# Designing a minibinder for a Holdemania DUF3284 protein

The target, a DUF3284 domain-containing protein from Holdemania: MKHTFHLRAAKEEVFDYFIDVLLQDVLAYTGQTLSRSQLKEGFTYRKNLSSNPKKPRIATVRLTEYHYPEHYAVIYTRDDFRKRAVYDLSDEPQGCRFVMTQQQEKKLRDESGALLWTVTESAEREGKPSLMTRLRMRTVVRQLRKRPKTAVVL

The starting 73-residue minibinder: GFRTIVEEALKRGVEKRLASMSPRARRRAEREMARLERKGVTEEQIDQLADVLEKSPDLERDLDRLADRIERA

Modelled complex:
């Protein structure tokens, strides 16, 4: 699935916001406090994807691509599924273009009984984001506008 | 499926405001949002909806009024 947003914020601000979200997730699941400068391609941690504490679904999360402030990719992997999420940012006259791309695959049995990786959510399907998704992204931009600005005015 | 880290972050703010409503008011707001999605909304109308969700002291009333205005547009 591919969704495109046009945001009234600089690509650096949007990139930093979502990288900070990733850092918070790392802290929550590993206890590690990382700075943005410590993130590198290949950084990996384990995360429970289940909301049910009695049925954990532990996945490996890997930062596979990292090109500040235009691109990063994250892969979630278990023995029975994998998901690749890709985030691309580019400049526009009024802010930035933000593109979210996702592909999900699961191991499913075919007609012969063999386990094969099957695409269950395609990266090539371009769609219109739902109203709720557009609204959620707008709240992110509004949060960026609320950040205190410490400036010395001459 | 499951939500990515980015999808989880995007849900948090709007869901908190909707969850503060009574169950009846939340169901009505969800029906209003579904109607607006079928009609389609402009980027300016998205800004107006986000402003109501963030700032409104009477979320149910102000969502109803804004949804009616968008439907007539």
């Amino acid at each position: 699935m591919k969704h495109t947003f046009h945001l009234r914020a600089a690509k650096e601000e949007v990139f930093d916001y979502f990288i900070d979200v990733l850092l918070q997730d790392v802290l929550a699941y590993t206890g590690q406090t990382l700075s943005r400068s410590q993130l590198k391609e290949g950084f990996t941690y384990r995360k429970n994807l289940s909301s049910n504490p009695k049925k954990p679904r532990i996945a490996t999360v890997r930062l596979t691509e990292y090109h500040y402030p235009e691109h990063y990719a994250v892969i979630y992997t278990r023995d029975d599924f994998r998901k690749r999420a890709v985030y691309d940012l580019s400049d526009e006259p009024q802010g930035c273009r933000f593109v979210m791309t996702q592909q999900q695959e699961k191991k499913l049995r075919d007609e012969s009984g063999a386990l094969l990786w099957t695409v269950t959510e395609s990266a090539e399907r371009e769609g219109k984001p739902s109203l709720m998704t557009r609204l959620r992204m707008r709240t992110v931009v509004r949060q960026l506008r609320k950040r205190p600005k410490t400036a010395v005015v001459l | 499926g499951f939500r990515t880290i980015v999808e989880e972050a995007l849900k948090r703010g709007v869901e908190k405001r909707l969850a503060s409503m009574s169950p009846r008011a939340r169901r009505r707001a969800e029906r209003e949002m579904a109607r607006l999605e079928r009609k389609g909304v402009t980027e300016e109308q998205i800004d107006q909806l986000a402003d109501v969700l963030e700032k409104s002291p009477d979320l149910e009333r102000d969502l109803d009024r804004l949804a009616d205005r968008i439907e007539r547009a």

The binder's first helix lies against a largely hydrophobic patch that includes target F18, V21, Y76, Y87 and M100. Its second and third helices meet a helical stretch of the target bearing L131, L135 and the positively charged R134, R138, R142 and K146.

All structures and binding effects described here are computed predictions, not laboratory measurements. Each candidate makes mutations in the baseline, the best binder so far.

## Candidate 1

Binder E37 hydrogen-bonds to the target's L131 backbone, and binder K55 sits near like-charged target R142. Should I expect E to L at position 37 and K to W at position 55 to boost binding?

Result: No, expect a steep decline. The binder can no longer be placed reliably, so contacts cannot explain why.

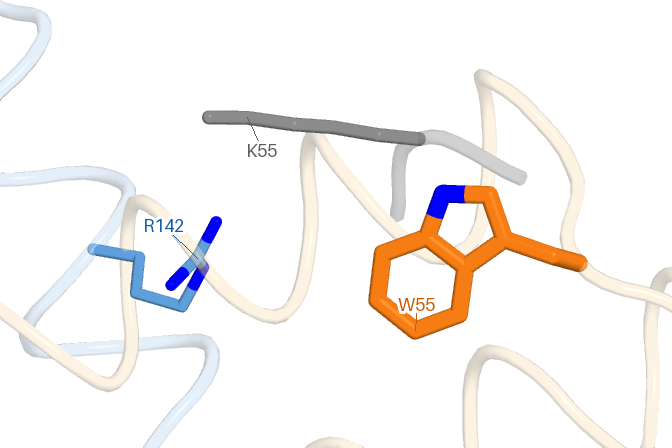
K to W at position 55, overlaid on the earlier pose near target R142, with the old side chain gray, the new orange and the target blue. Only one of the repeated predictions is pictured each time, with dashes for its possible hydrogen bonds; the text counts only contacts that most of the models share.

## Candidate 2

Binder I5 nestles against target V21, L22, D25 and Y76, while binder D51 pairs with target R142. Do I to K at position 5 and D to E at position 51 improve complementarity?

Result: No, predicted binding worsens greatly, and no dependable arrangement emerges. Placing lysine's charge in a mostly hydrophobic patch may contribute.

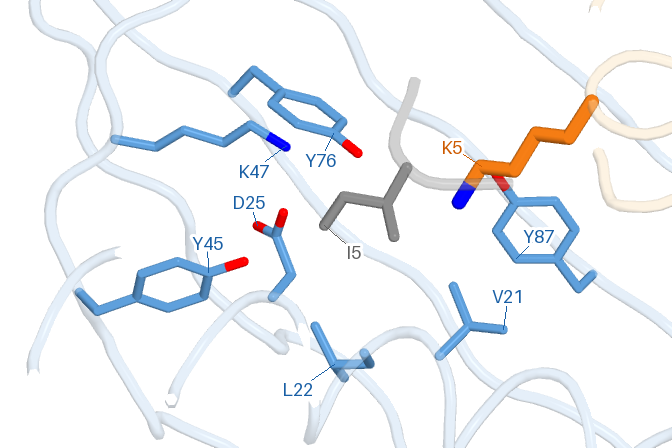
I to K at position 5, overlaid on the earlier pose near target V21, L22, D25 and Y76.

## Candidate 3

Binder V41 grazes target L131 and R134, and binder E43 forms salt bridges with target R134 and R138. Is binding preserved with V to E at position 41 and E to W at position 43?

Result: No, predicted binding is reduced. The glutamate pairs with target K128 and the tryptophan leans on target R134, perhaps too little to replace the lost bridges.

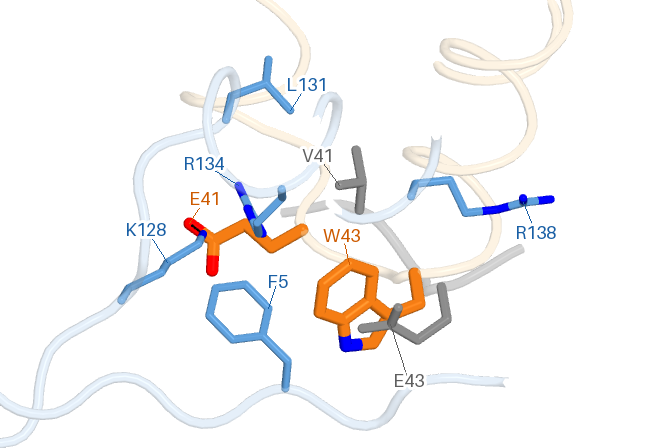
V to E at position 41 and E to W at position 43, near target K128, R134 and R138.

## Candidate 4

Binder E43 bridges target R134 and R138, while binder L49 brushes target L135. Should I expect E to Q at position 43 and L to W at position 49 to boost binding?

Result: No, expect a decline. Tryptophan settles against target L135, but neutral glutamine holds no lasting contact, again suggesting that the charge matters.

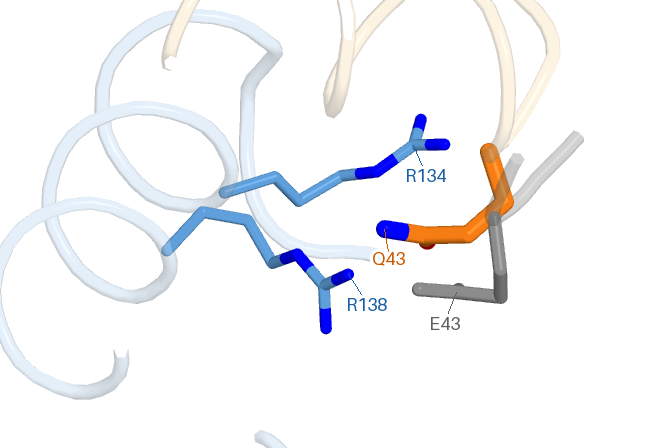
E to Q at position 43, near target R134 and R138.

## Candidate 5

Binder L10 contacts target F18, R136 and M137, and binder E37 meets target S130 and L131. Do L to M at position 10 and E to D at position 37 improve complementarity?

Result: Yes, predicted binding improves greatly, and both mutations enter the baseline. Methionine additionally reaches target M100, aspartate keeps the hydrogen bond to the target's L131 backbone, and binder T4 gains one to target Y87. The shorter acid may hold its bond with less loss of freedom, though neither mutation is tested alone.

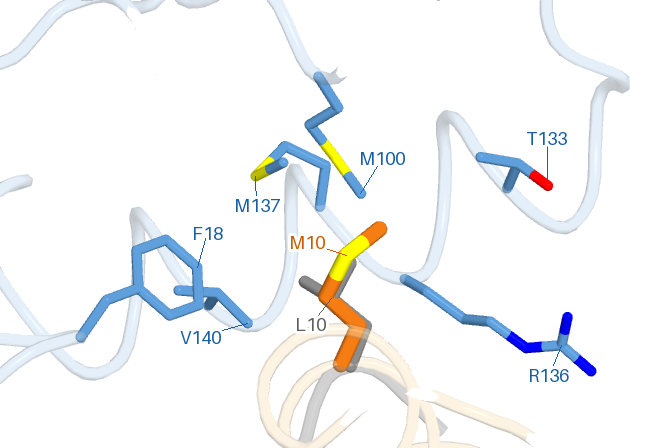
L to M at position 10, near target F18, M100, R136 and M137.

## Candidate 6

Binder K11 and K55 face like charges, target R136 and R142 respectively. Is binding preserved with K to E at position 11 and K to N at position 55?

Result: Yes, predicted binding is essentially preserved, and the baseline stays. Glutamate forms a salt bridge with target R136, and asparagine skims target R142. Water may screen these charges enough to blunt any gain.

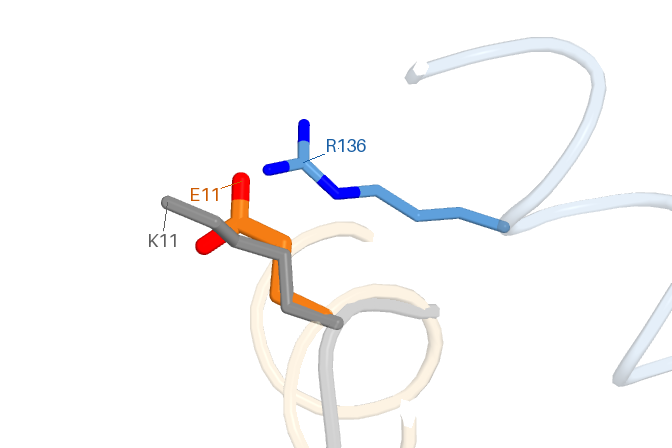
K to E at position 11, beside target R136.

## Candidate 7

Binder E7 hydrogen-bonds to target Q102, and binder K11 lies against target R136. Should I expect E to T at position 7 and K to D at position 11 to boost binding?

Result: No, expect a decline. Aspartate pairs with target R136, but threonine loses the hydrogen bond, and binder E43 and I46 lose contacts with target R134. Together these losses may outweigh the new pairing.

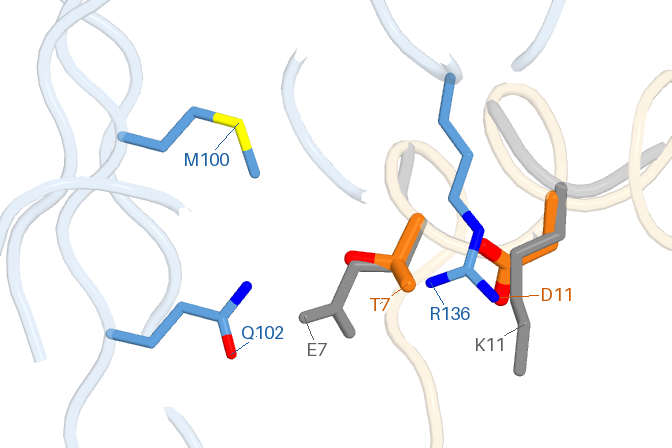
E to T at position 7 and K to D at position 11, near target Q102 and R136.

## Candidate 8

Binder L36 grazes target L131, whose backbone hydrogen-bonds to binder D37. Do L to M at position 36 and D to T at position 37 improve complementarity?

Result: No, predicted binding worsens sharply. Both new residues only brush target L131, and the lost hydrogen bond is a plausible cause.

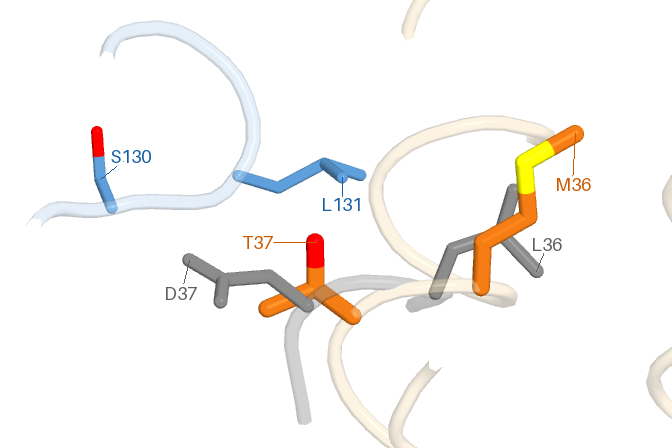
L to M at position 36 and D to T at position 37, near target S130 and L131.

## Candidate 9

Binder K11 rests against target R136, while binder G13 scarcely reaches target Q143. Is binding preserved with K to R at position 11 and G to A at position 13?

Result: Predicted binding is preserved and improved, so both mutations join the baseline. Arginine stays against target R136 despite the like charge. Alanine meets target T139, makes a backbone hydrogen bond to target Q143, and may also steady its helix.

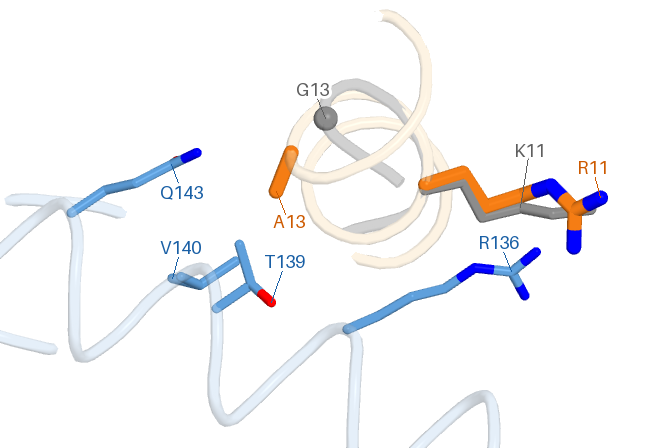
K to R at position 11 and G to A at position 13, near target R136, T139 and Q143.

## Candidate 10

Binder D37 hydrogen-bonds to the target's L131 backbone, and binder D51 pairs with target R142. Should I expect D to P at position 37 and D to E at position 51 to boost binding?

Result: No, expect a large decline. Proline loses the hydrogen bond and may distort its helix, while glutamate touches target R142 without a salt bridge.

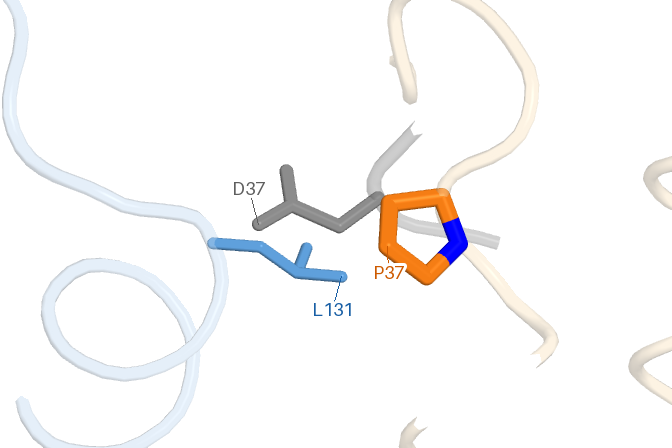
D to P at position 37 near target L131, with the old binder overlaid on the new pose.

## Candidate 11

Binder T4 touches target Y76 and hydrogen-bonds to target Y87, while binder A50 abuts target R138. Do T to I at position 4 and A to W at position 50 improve complementarity?

Result: No, predicted binding worsens greatly. Isoleucine trades the hydrogen bond for wider packing, and tryptophan spreads across target L135, R138, T139 and R142. Its bulk may displace the binder's first helix, which loses contacts with target T139 and Q143.

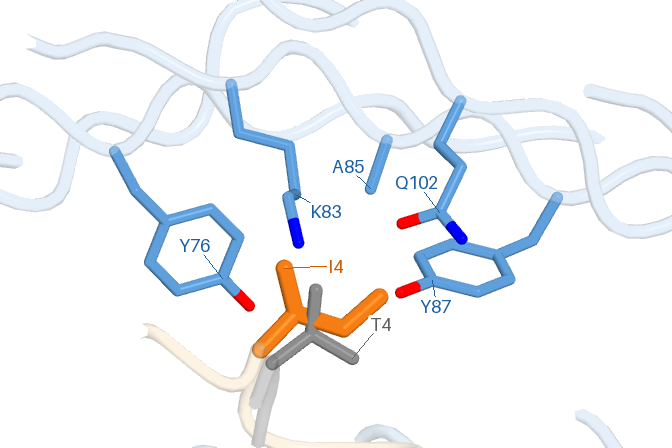
T to I at position 4, near target Y76, K83, A85 and Y87.

## Candidate 12

Binder I5 contacts target V21, L22, D25 and Y76, and binder V6 fits against target F18, Y87 and M100. Is binding preserved with I to M at position 5 and V to Y at position 6?

Result: No, predicted binding is reduced. Methionine keeps isoleucine's partners, while tyrosine leaves target M100 for target V21 and Y72, possibly because its ring is too large for valine's niche.

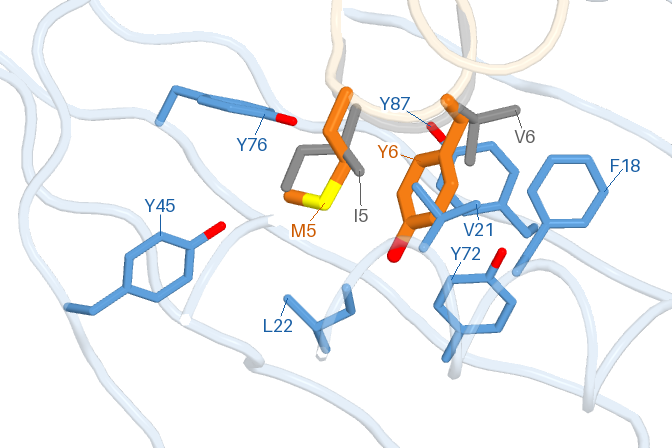
I to M at position 5 and V to Y at position 6, near target F18, V21, Y72 and Y87.

## Candidate 13

Binder I5 and V6 occupy the hydrophobic patch around target V21 and F18. Should I expect I to M at position 5 and V to W at position 6 to boost binding?

Result: No, expect a decline. Tryptophan reaches target Y17, F98 and M137 but also leaves target M100. Bulk is again suspect, although the methionine shared with candidate 12 could be responsible.

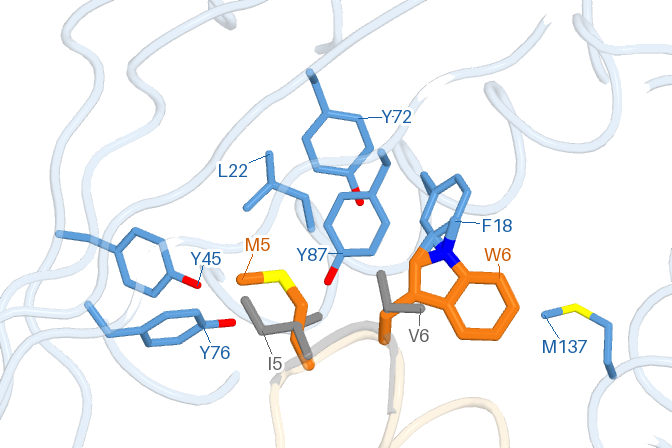
I to M at position 5 and V to W at position 6, near target F18, Y87 and M137.

## Candidate 14

Binder D47 pairs with target R138, which also touches binder A50. Do D to E at position 47 and A to Y at position 50 improve complementarity?

Result: No, predicted binding worsens sharply. Both new residues reach target R142, and tyrosine meets target T139. As in candidate 11, the binder's first helix loses contacts with target T139 and Q143, suggesting crowding by the ring.

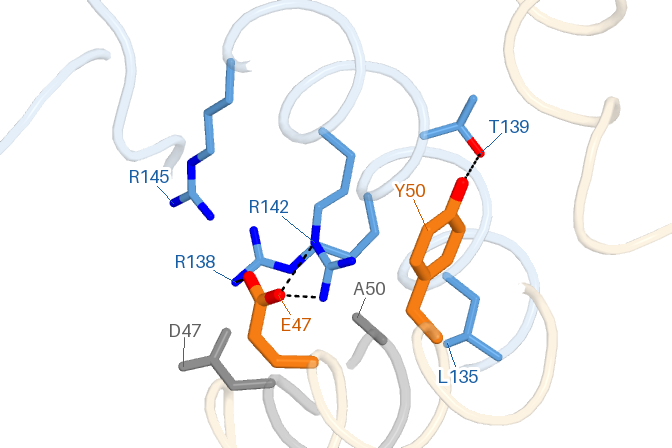
D to E at position 47 and A to Y at position 50, near target R138, T139 and R142.

## Candidate 15

Binder A29 and E32 have no consistent contact with the target. Is binding preserved with A to F at position 29 and E to K at position 32?

Result: Predicted binding is preserved and improved, and the baseline takes both mutations. Phenylalanine lightly touches target M132 and L135, lysine stays clear, and binder I46 gains contact with target L135. These small shifts do not clearly explain the gain.

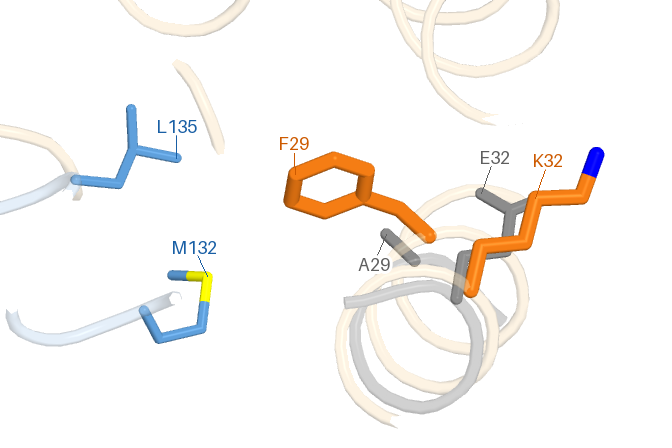
A to F at position 29 and E to K at position 32, with target M132 and L135.

## Candidate 16

Binder I5 sits against target V21, L22, D25 and Y76, and binder E7 hydrogen-bonds to target Q102. Should I expect I to T at position 5 and E to H at position 7 to boost binding?

Result: No, expect little change, so the baseline stays. Threonine retains target D25 and the backbone bond to target Y76, while histidine disengages. New packing elsewhere, against target T133, L135 and V140, may compensate.

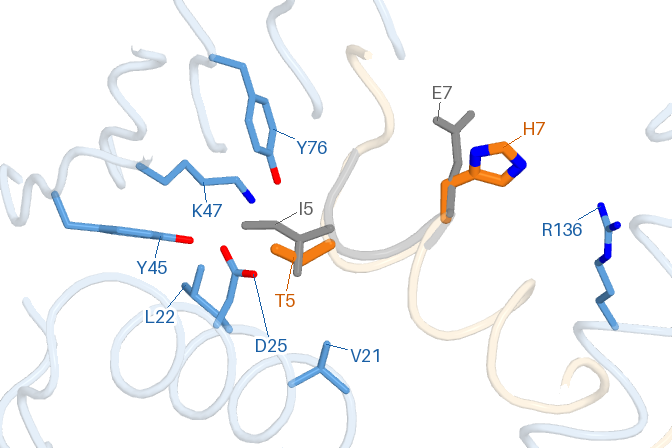
I to T at position 5 and E to H at position 7, with target V21, D25 and Y76.

## Candidate 17

Binder V6 contacts target F18, Y87 and M100, and binder M10 contacts target M100, R136 and M137. Do V to I at position 6 and M to L at position 10 improve complementarity?

Result: No, predicted binding is about the same, and the baseline holds. Isoleucine keeps valine's partners, and leucine trades target M100 for target F18. This tolerance of leucine hints, without proof, that candidate 5 owes more to position 37.

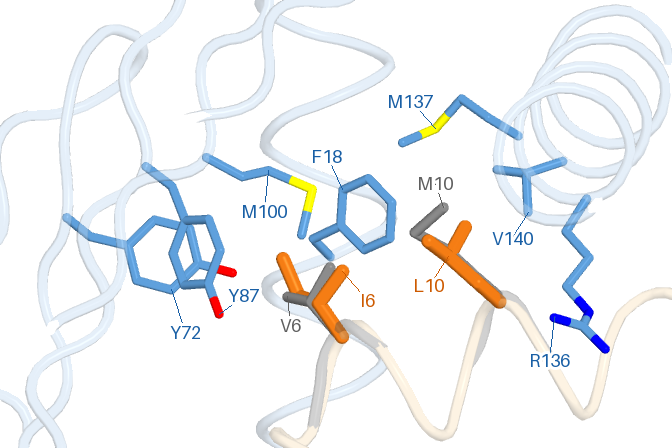
V to I at position 6 and M to L at position 10, near target F18, Y87 and M100.

## Candidate 18

Binder M10 lies among target M100, R136 and M137, while binder E54 bridges target R142 and K146. Is binding preserved with M to S at position 10 and E to G at position 54?

Result: No, predicted binding is reduced. Serine retains only target R136, and glycine forms no salt bridges. Either loss could account for the decline.

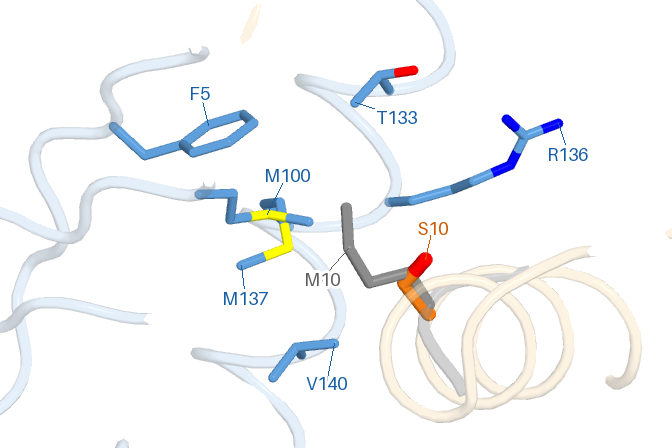
M to S at position 10, near target M100, R136 and M137.

## Candidate 19

Binder D51 pairs with target R142, and binder E54 with target R142 and K146. Should I expect D to I at position 51 and E to D at position 54 to boost binding?

Result: No, expect essentially no change, and neither mutation is kept. Isoleucine only grazes target R142, but the new aspartate maintains glutamate's salt bridges, which may suffice.

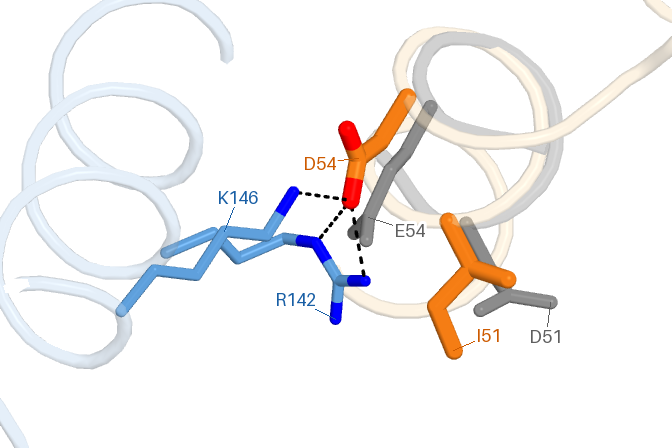
D to I at position 51 and E to D at position 54, near target R142 and K146.

## What this target wants

The best design is candidate 15, which also carries the mutations of candidates 5 and 9. It has a confidently modelled interface and is predicted to bind far better than the start.

Its sequence: GFRTIVEEAMRRAVEKRLASMSPRARRRFERKMARLDRKGVTEEQIDQLADVLEKSPDLERDLDRLADRIERA

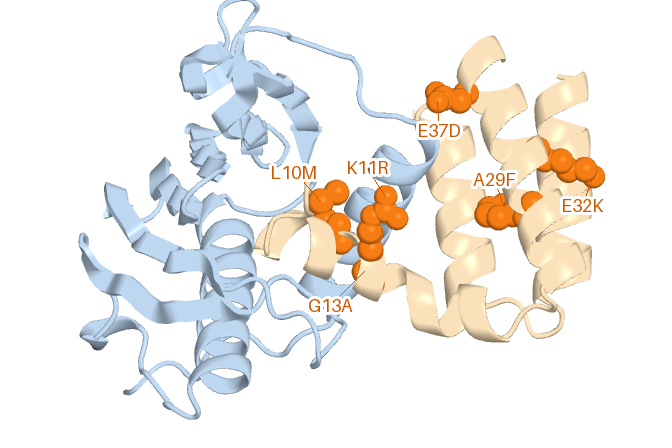
The final complex, with the target pale blue, the binder pale orange and side chains that differ from the start as orange spheres.

Because mutations come in pairs, preferences at single positions are inferences. Against the target's hydrophobic patch, the predictions favor moderate aliphatic side chains: V or I at binder position 6, and M or L at 10. Position 5 accepts I or T. They also favor R11 with A13, and F29 with K32, in the binder.

Along the target's helical stretch, the predictions favor well-placed acids: D at binder position 37 for the target's L131 backbone, E at 43 for target R134 and R138, and E or D at 54 for target R142 and K146. Position 50 appears best kept small.

The predictions argue against removing those acids, putting lysine at position 5, or placing large aromatic rings at 6 or 50, even where those rings touch more of the target.